# Designing an antibody Fv against an HNH endonuclease

The target is an HNH endonuclease from Alphaproteobacteria.

Target sequence: MPIRAENRWLYPIDWQQLSGTIRFERAGRRCEQCRRPHLRRVAHLGDGRWWDAEASCWRSDQGKRVSMKAGFTLASVRMTYVVLACAHLDHDPGNSASNNLRALCQRCHMIHDAAEHRWQRWWNAFRLRALRDLYEDPRITRQRDAAS

Starting heavy chain (HC) and light chain (LC), each numbered sequentially: VH: EVQLQESGPSLVKPSQTLSLTCSVTGDSVTTWEWSWIRKFPGNKLEYMGYIDEDGDTEYHPSLKSRISITRDTSKNQYYLQLNSVTTEDTATYYCASAAPKVWGAGTTVTVSS VL: DIVLTQSPATLSVTPGDSVSLSCRASQSIANFFHWYQQKSHESPRLLIKYATTLESGIPSRFSGSGSGTDFTLSINSVETEDFGMYFCQQPLGDIRTFGGGTKLEIK

Backbone model:
Amino acid sequence: MPIRAENRWLYPIDWQQLSGTIRFERAGRRCEQCRRPHLRRVAHLGDGRWWDAEASCWRSDQGKRVSMKAGFTLASVRMTYVVLACAHLDHDPGNSASNNLRALCQRCHMIHDAAEHRWQRWWNAFRLRALRDLYEDPRITRQRDAAS
Amino acid sequence: EVQLQESGPSLVKPSQTLSLTCSVTGDSVTTWEWSWIRKFPGNKLEYMGYIDEDGDTEYHPSLKSRISITRDTSKNQYYLQLNSVTTEDTATYYCASAAPKVWGAGTTVTVSS
Amino acid sequence: DIVLTQSPATLSVTPGDSVSLSCRASQSIANFFHWYQQKSHESPRLLIKYATTLESGIPSRFSGSGSGTDFTLSINSVETEDFGMYFCQQPLGDIRTFGGGTKLEIK
């Protein structure tokens, strides 16, 4: 995913080189979750299963070979173009330690981000509720008035 | 480049276990799908089974009761064991990677008294 | 299980002839289909992947066509080095399967 302009200051100066090392050297141009190959068009079934053309097998959304026995149909096969991006595992773009970075395809990156988006919505709601309780707590209000 | 080399006995007696080794260079046996394929007299090919990067195996249904594919990651080798062989197991045995695209040279095994 | 039926079993030709080899699948496999060549005393060699894509290093006189259930390997102007066995293969099942083979031999 491209770096948003407002977040660029959080990334190291050598981010492009670091991201490339993670994606191409450590990950070997394959997603570190599902193993989808960088810059290839892959066939997939929409549920995370995808065709590994190099190994000539179907793989799960965890990159493991899966059985495609009776009932297999090609009508559900779709094509997608795979691009790897480097994701921060703790969702902190200021933490570029190599064990906090993972090369992910678009699908795995979206799943990773979706979990963080749910946490962010919860945290915003909690913070707003906590702030409201501080200002509307009668015990706190009475103390302030007494002190004034 | 990936290279594969089969090794093992060329003659096995009926009812014994056939054991073959595939030595892999140029890649790790933990990165891909590694398979055994055999060619019978009469030029028929049979895909026997594989071991994948996680160590999970899948076998041809007709062999499932007597085949085992294992690996040793420290030696970068993987193995075929075929129990209770008969003369019908006489074949040239190949180890192979991926598609398969890369094949070993093959080793001929005769099952005979 | 997906069965691959190759025909003919044997094809006798003179160098310079153009030939076609056939493979039929028992059910649709789209383009998930490969051709292999095996010469005497050699290991099999991948020729064509995904029905039509020529593998790197394979001469352009080889070509593949078809999809679904009917697949054809064509050799334009057969050379003496082309004689040997040809196998089709499908990778969609739990265990890959090969066709029974076509022997290309000199007439």
């Amino acid at each position: 995913m491209p770096i948003r302009a407002e977040n660029r200051w959080l990334y190291p100066i050598d981010w492009q080189q670091l991201s490339g090392t993670i994606r191409f050297e450590r990950a070997g141009r394959r997603c570190e979750q599902c193993r989808r190959p960088h810059l290839r068009r892959v066939a997939h079934l929409g549920d995370g299963r995808w065709w590994d053309a190099e190994a000539s097998c179907w793989r799960s959304d965890q990159g493991k070979r899966v059985s495609m026995k009776a009932g297999f149909t090609l009508a559900s096969v779709r094509m997608t173009y795979v691009v790897l991006a480097c994701a921060h595992l703790d969702h902190d773009p200021g933490n570029s330690a190599s064990n906090n970075l993972r090369a992910l395809c678009q699908r795995c990156h979206m799943i990773h981000d979706a979990a963080e988006h749910r946490w962010q919505r919860w945290w915003n709601a909690f913070r707003l509720r906590a702030l409201r309780d501080l200002y509307e707590d009668p015990r706190i209000t009475r103390q302030r008035d007494a002190a004034s | 480049e990936v290279q594969l080399q089969e090794s093992g006995p060329s003659l096995v007696k009926p009812s014994q276990t056939l054991s073959l080794t595939c030595s892999v260079t140029g890649d790790s046996v933990t990165t891909w799908e590694w398979s055994w394929i055999r060619k019978f007299p009469g030029n028929k090919l049979e895909y026997m089974g594989y071991i994948d990067e996680d160590g999970d195996t899948e076998y041809h249904p007709s062999l499932k009761s007597r085949i085992s594919i294992t690996r040793d990651t420290s030696k970068n080798q993987y193995y075929l064991q075929l129990n209770s062989v008969t003369t019908e197991d006489t074949a040239t045995y190949y180890c192979a990677s991926a598609a398969p695209k890369v094949w070993g040279a093959g080793t001929t095994v005769t099952v005979s008294s | 299980d997906i069965v691959l039926t190759q025909s003919p079993a044997t094809l006798s030709v003179t160098p310079g002839d153009s030939v076609s080899l056939s493979c039929r699948a028992s059910q649709s496999i789209a383009n998930f289909f490969h051709w292999y060549q095996q010469k005497s005393h050699e290991s099999p060699r991948l020729l064509i992947k995904y029905a039509t894509t020529l593998e790197s290093g394979i001469p352009s006189r080889f070509s593949g066509s078809g999809s679904g259930t009917d697949f054809t390997l064509s050799i334009n102007s057969v050379e003496t080095e082309d004689f040997g066995m040809y196998f089709c293969q499908q990778p969609l099942g739990d265990i890959r399967t090969f066709g029974g083979g076509t022997k290309l031999e000199i007439k």

Every structure here, and every verdict on whether a change helps or harms binding, comes from computation rather than measurement.

## Around the target's Trp51

Q: How does a candidate with HC D52G and LC F32I compare with the starting design?

A: It ranks lower. In the start, LC Phe32 of CDR1 rests against target Trp51 and Leu74, while HC Asp52 only grazes target Arg65. Isoleucine may be a poor substitute for a flat ring beside tryptophan, but the candidate cannot be placed reliably, so this is only an inference.

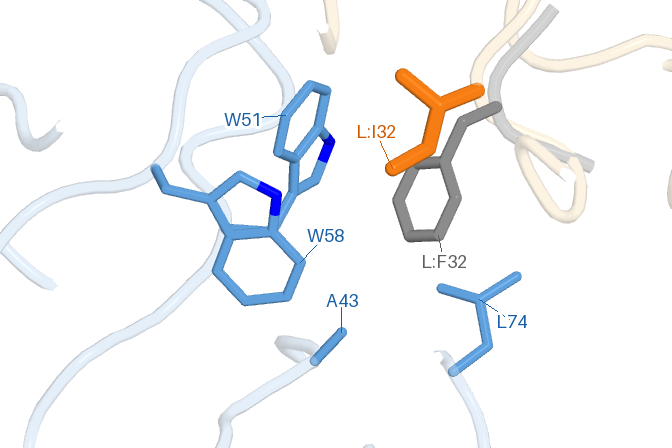
LC F32I, overlaid on the earlier pose, near target Trp51, Trp58 and Leu74, with the old side chain gray, the new one orange and target residues blue. Here and below, any dashes link polar atoms that lie close in one sampled model; only those that persist from model to model count as bonds in the text.

Q: What happens with LC F32Y/P91L?

A: The result is a large predicted loss. LC Phe32 and Pro91, in CDR3, both lie against target Trp51. Adding a hydroxyl to one and bulk to the other might crowd that ring, although no dependable pose emerges to show it.

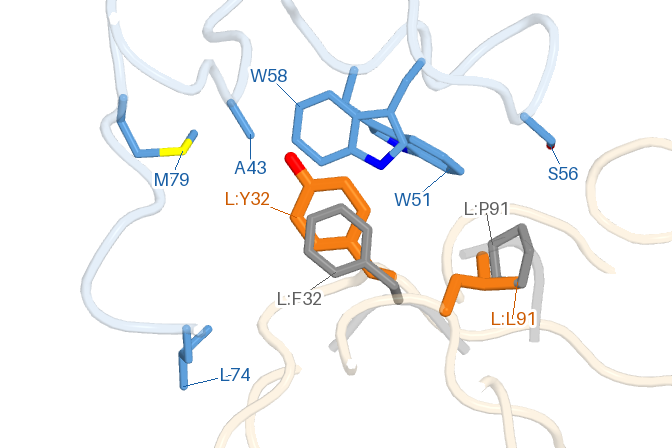
LC F32Y/P91L near target Trp51, Trp58 and Leu74.

Q: How does LC S28Y/Y50F fare?

A: It ranks far lower, and its placement is uncertain. LC Ser28 only brushes target Leu74, whereas LC Tyr50 of CDR2 contacts and hydrogen-bonds to both target Trp51 and Ala53. Phenylalanine lacks the hydroxyl for such bonds, a plausible cost, though the bulk added at 28 could also matter. The start remains the current lead.

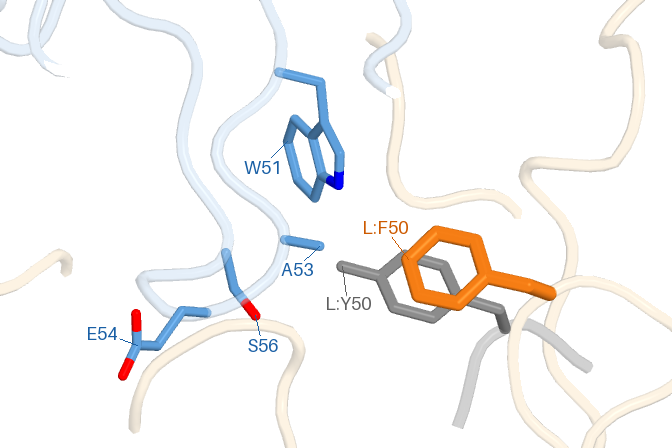
LC Y50F beside target Trp51 and Ala53.

## The target's basic patch

Q: What comes of HC D54W/A98E?

A: The pair is computed to be favorable and becomes the current lead. In CDR2, HC Trp54 keeps the aspartate's contact with target Lys64 and extends to Gly63. In CDR3, HC Ala98 hardly reached target Glu54, but glutamate forms a salt bridge with target Arg65. Meanwhile, HC Glu33 switches from Arg65 to target Arg59, and HC Tyr47 replaces HC Tyr50 in hydrogen-bonding Arg65. Broader contact or better charge pairing could explain the gain.

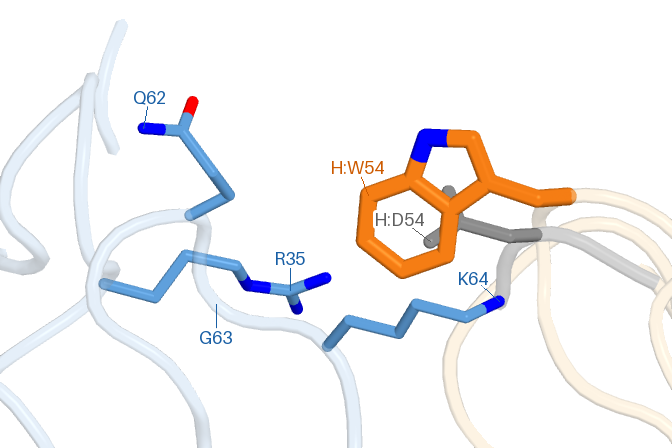
HC D54W near target Gly63 and Lys64.

Q: What do HC E33D and LC G93L do to this lead?

A: Together they bring a predicted gain, and both are carried forward. The shorter HC Asp33 in CDR1 bridges to target Arg65 instead of Arg59. HC Glu53 takes up Arg59, HC Glu58 pairs with target Lys69, and HC Tyr50 recovers its bond to Arg65. In LC CDR3, Gly93 offered almost no contact, while leucine nestles against target Met68, Lys69 and Phe72. This largely nonpolar loop surface appears to suit a hydrophobic side chain.

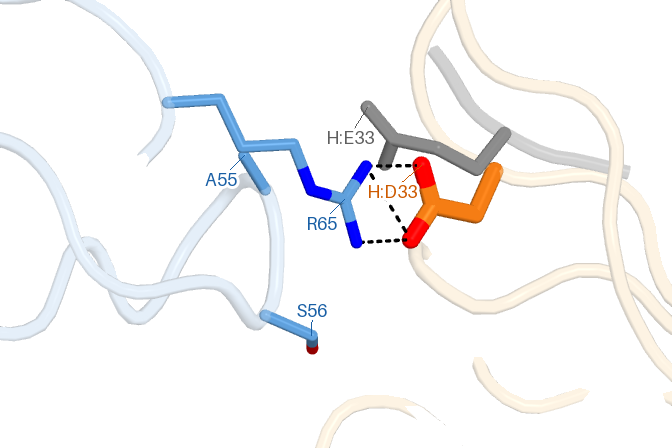
HC E33D near target Ser56 and Arg65, with the old binder overlaid on the new pose.

## The LC loops and the target's hydrophobic face

Q: Where does LC F32Y/Y50I rank?

A: Far below the current lead. LC Tyr32 keeps phenylalanine's contacts with target Trp51, Trp58 and Leu74, but LC Ile50 loses tyrosine's hydrogen bond to Trp51 and scarcely reaches it. The HC also trades its salt bridges with target Arg59 and Lys69 for pairing with Lys64. A weaker hold on Trp51 is a likely contributor.

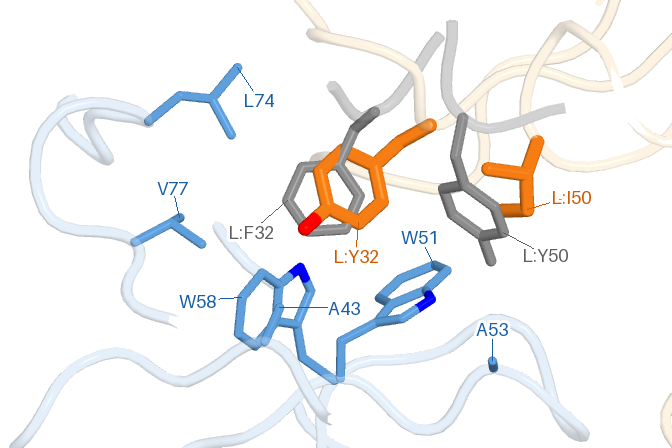
LC F32Y/Y50I near target Trp51, Ala53, Trp58 and Leu74.

Q: What is the effect of LC L92F/D94K?

A: It is computed to be strongly unfavorable, and no trustworthy pose results. In the lead, LC Leu92 fits against target Trp58, Phe72 and Leu74, and LC Asp94 hydrogen-bonds to target Ser67 and the Met68 backbone. Phenylalanine may be too bulky, and lysine brings positive charge to an already basic region while removing a hydrogen-bond acceptor.

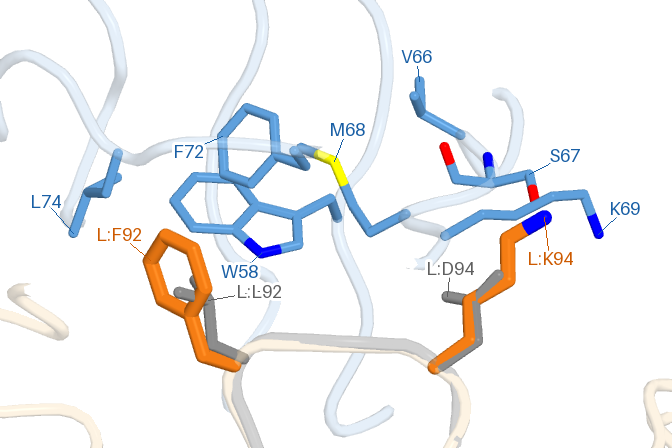
LC L92F/D94K, overlaid on the earlier pose, near target Trp58, Ser67, Met68 and Phe72.

Q: How does the lead respond to HC T31K with LC L93G?

A: This candidate is predicted to bind worse. HC position 31 makes no lasting contact as either residue. Returning LC 93 to glycine gives up target Lys69 and Phe72 and leaves only a faint touch on Met68, while HC salt bridges to target Arg59 and Lys69 disappear. This supports a role for leucine, though the added lysine could contribute to the loss.

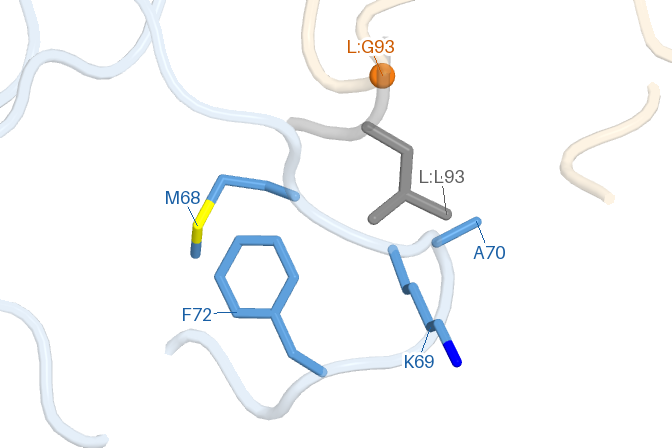
LC L93G beside target Met68, Lys69 and Phe72.

## Target Arg65 and the surrounding interface

Q: What about HC Y50V with LC D94N?

A: It ranks lower. HC Tyr50 of CDR2 lies along target Arg65 and hydrogen-bonds to it, but valine hardly reaches that far. LC Asn94 bonds to the target's Val66 backbone in place of aspartate's network with Ser67 and Met68. New hydrogen bonds elsewhere apparently fail to compensate.

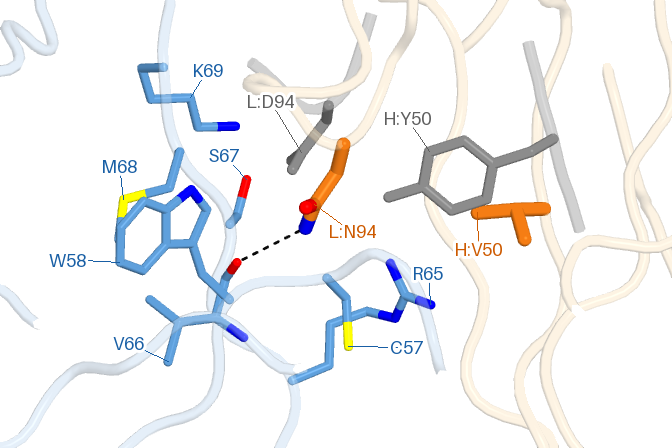
HC Y50V and LC D94N near target Arg65, Val66, Ser67 and Met68.

Q: How does HC E58Y combined with LC Y50I turn out?

A: A large loss is predicted, and the binding position is unresolved. Neutral tyrosine cannot reproduce the salt bridge from HC Glu58 to target Lys69, and isoleucine cannot supply the hydrogen bond from LC Tyr50 to target Trp51. Either could be responsible.

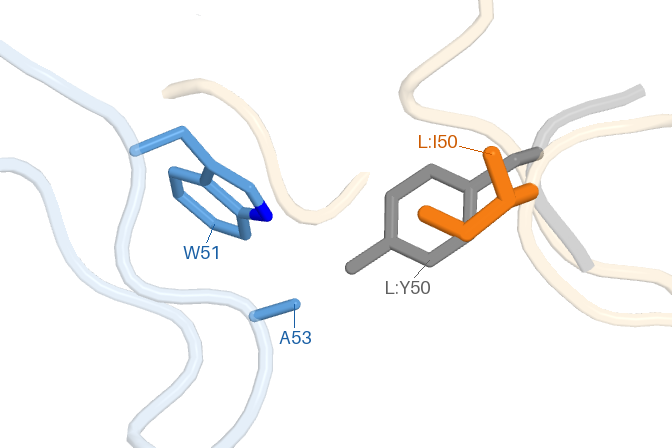
LC Y50I beside target Trp51 and Ala53.

Q: What follows from HC D33W with LC F32Y?

A: The candidate is predicted to bind much worse. HC Trp33 leans on target Cys57 and Arg65 but forfeits aspartate's salt bridge with Arg65. LC Tyr32 retains target Trp51 and Leu74 while losing Trp58. Its hydroxyl may suit this nonpolar surface poorly: each candidate carrying it ranks far lower, though always with another replacement.

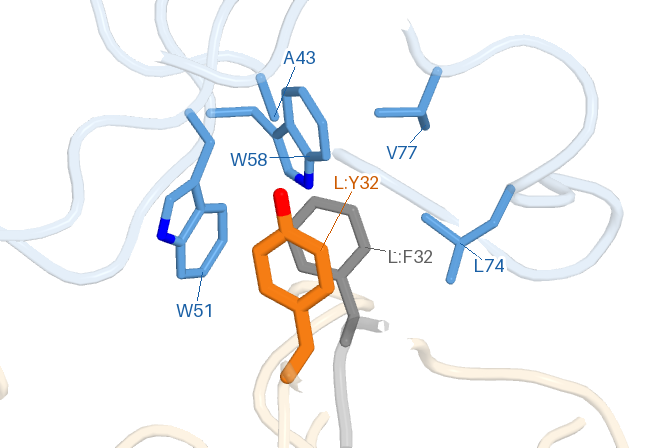
LC F32Y near target Trp51, Trp58 and Leu74.

Q: What does HC Y50T/D52E change?

A: It is computed to be unfavorable. HC Thr50 still touches target Arg65 but lacks tyrosine's hydrogen bond. HC Asp52 forms a salt bridge with Arg65 in the lead, whereas the longer glutamate lies against target Lys64 and Arg65 and bonds to the latter's backbone. HC Glu53 and Glu58 lose their bridges too. Preserving charge seems insufficient if the geometry shifts, and the lead stands.

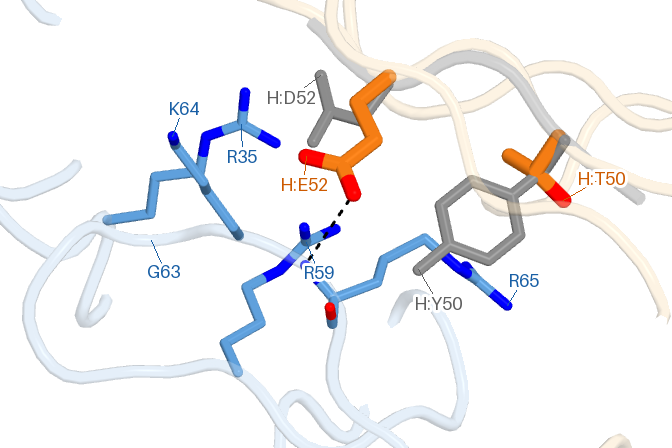
HC Y50T/D52E near target Arg59, Lys64 and Arg65, with the old binder overlaid on the new pose.

## The CDR3 loops

Q: How does LC P91E/L93N compare?

A: It ranks far lower and cannot be positioned with confidence. LC Pro91 now only skims target Trp51, while LC Leu93 covers target Met68, Lys69 and Phe72. Charged or polar groups here would probably shed water without finding good partners.

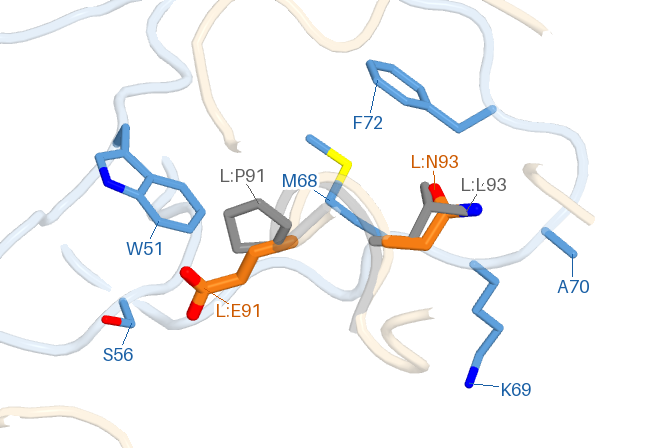
LC P91E/L93N, overlaid on the earlier pose, near target Trp51, Met68 and Phe72.

Q: What is the outcome of HC W54N/A99I?

A: A predicted loss. HC Trp54 by now only brushes target Arg59 and Arg65, and asparagine makes no persistent contact. HC Ile99 meets target Ser56, where alanine just grazed target Glu54. These local changes do not explain the result. Indirect effects might, since HC Glu58 loses target Lys69, LC Phe32 loses target Trp58, and LC Asp94 loses a bond to target Met68.

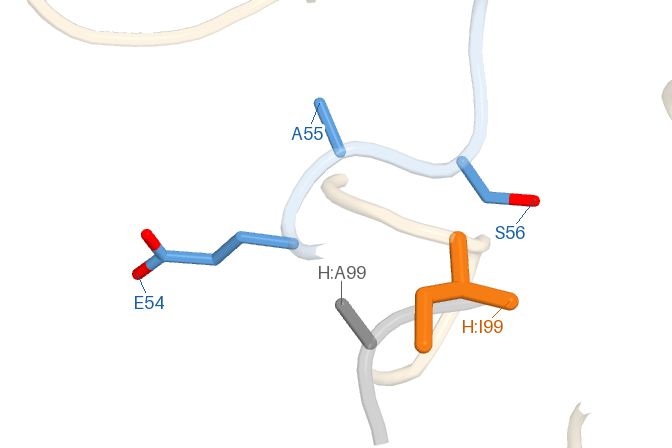
HC A99I near target Glu54, Ala55 and Ser56.

Q: What happens with HC P100G and LC P91I?

A: The pair is predicted to bind better and becomes the current lead. LC Ile91 sits against target Trp51, which proline only skimmed, plausibly filling a nonpolar gap. HC position 100 has no stable contact before or after, though glycine may loosen the loop. Leucine at LC 91 was part of a large predicted loss alongside F32Y, so hydrophobicity alone guarantees nothing.

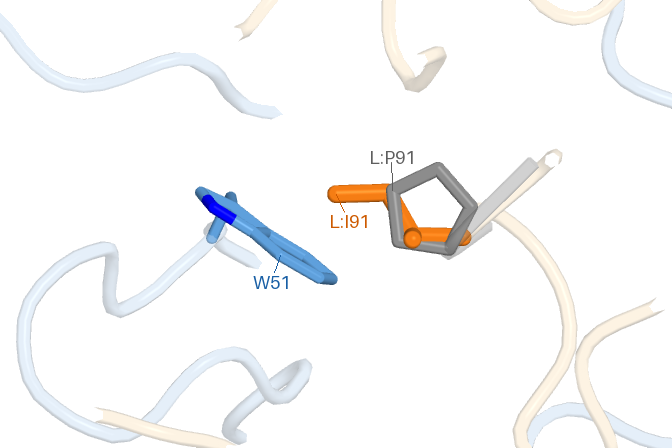
LC P91I beside target Trp51.

## The resulting interface

The best design overall carries HC E33D/D54W/A98E/P100G and LC P91I/G93L. It ranks far higher than the start, and its predicted interface is moderately confident.

Final sequence: VH: EVQLQESGPSLVKPSQTLSLTCSVTGDSVTTWDWSWIRKFPGNKLEYMGYIDEWGDTEYHPSLKSRISITRDTSKNQYYLQLNSVTTEDTATYYCASEAGKVWGAGTTVTVSS VL: DIVLTQSPATLSVTPGDSVSLSCRASQSIANFFHWYQQKSHESPRLLIKYATTLESGIPSRFSGSGSGTDFTLSINSVETEDFGMYFCQQILLDIRTFGGGTKLEIK

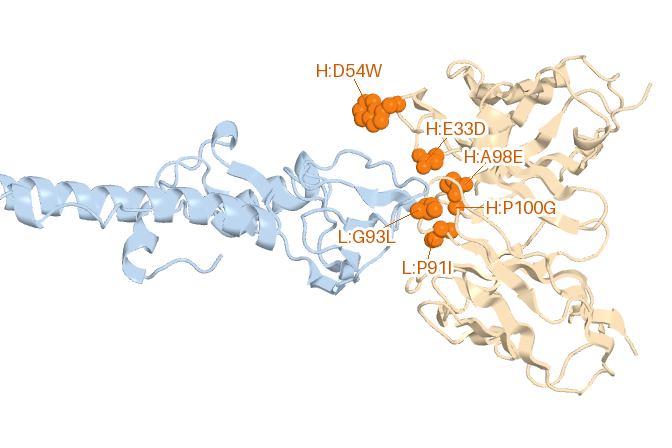
The final complex, with the target pale blue, the binder pale orange and side chains that differ from the start as orange spheres.

The predictions favor nonpolar LC side chains on the target's hydrophobic face: Phe32 and Ile91 against target Trp51, Leu92 against target Trp58, Phe72 and Leu74, and Leu93 against target Met68 and Phe72. They also favor hydrogen bonds from LC Tyr50 to target Trp51 and from LC Asp94 to target Ser67 and Met68.

For the basic patch, they favor acids of suitable reach: HC Asp33 and LC Asp94 at target Arg65, HC Glu53 at target Arg59, and HC Glu58 at target Lys69, with HC Tyr50 alongside Arg65. The roles of HC Trp54 and Glu98 are less clear, since their initial contacts do not persist.

The predictions argue against replacing Tyr50 in either chain or Phe32 in the LC, removing the acids at HC 33, HC 58 or LC 94, and putting polar residues at LC 91 or 93. Because replacements always came in pairs, the contribution of each position remains an inference.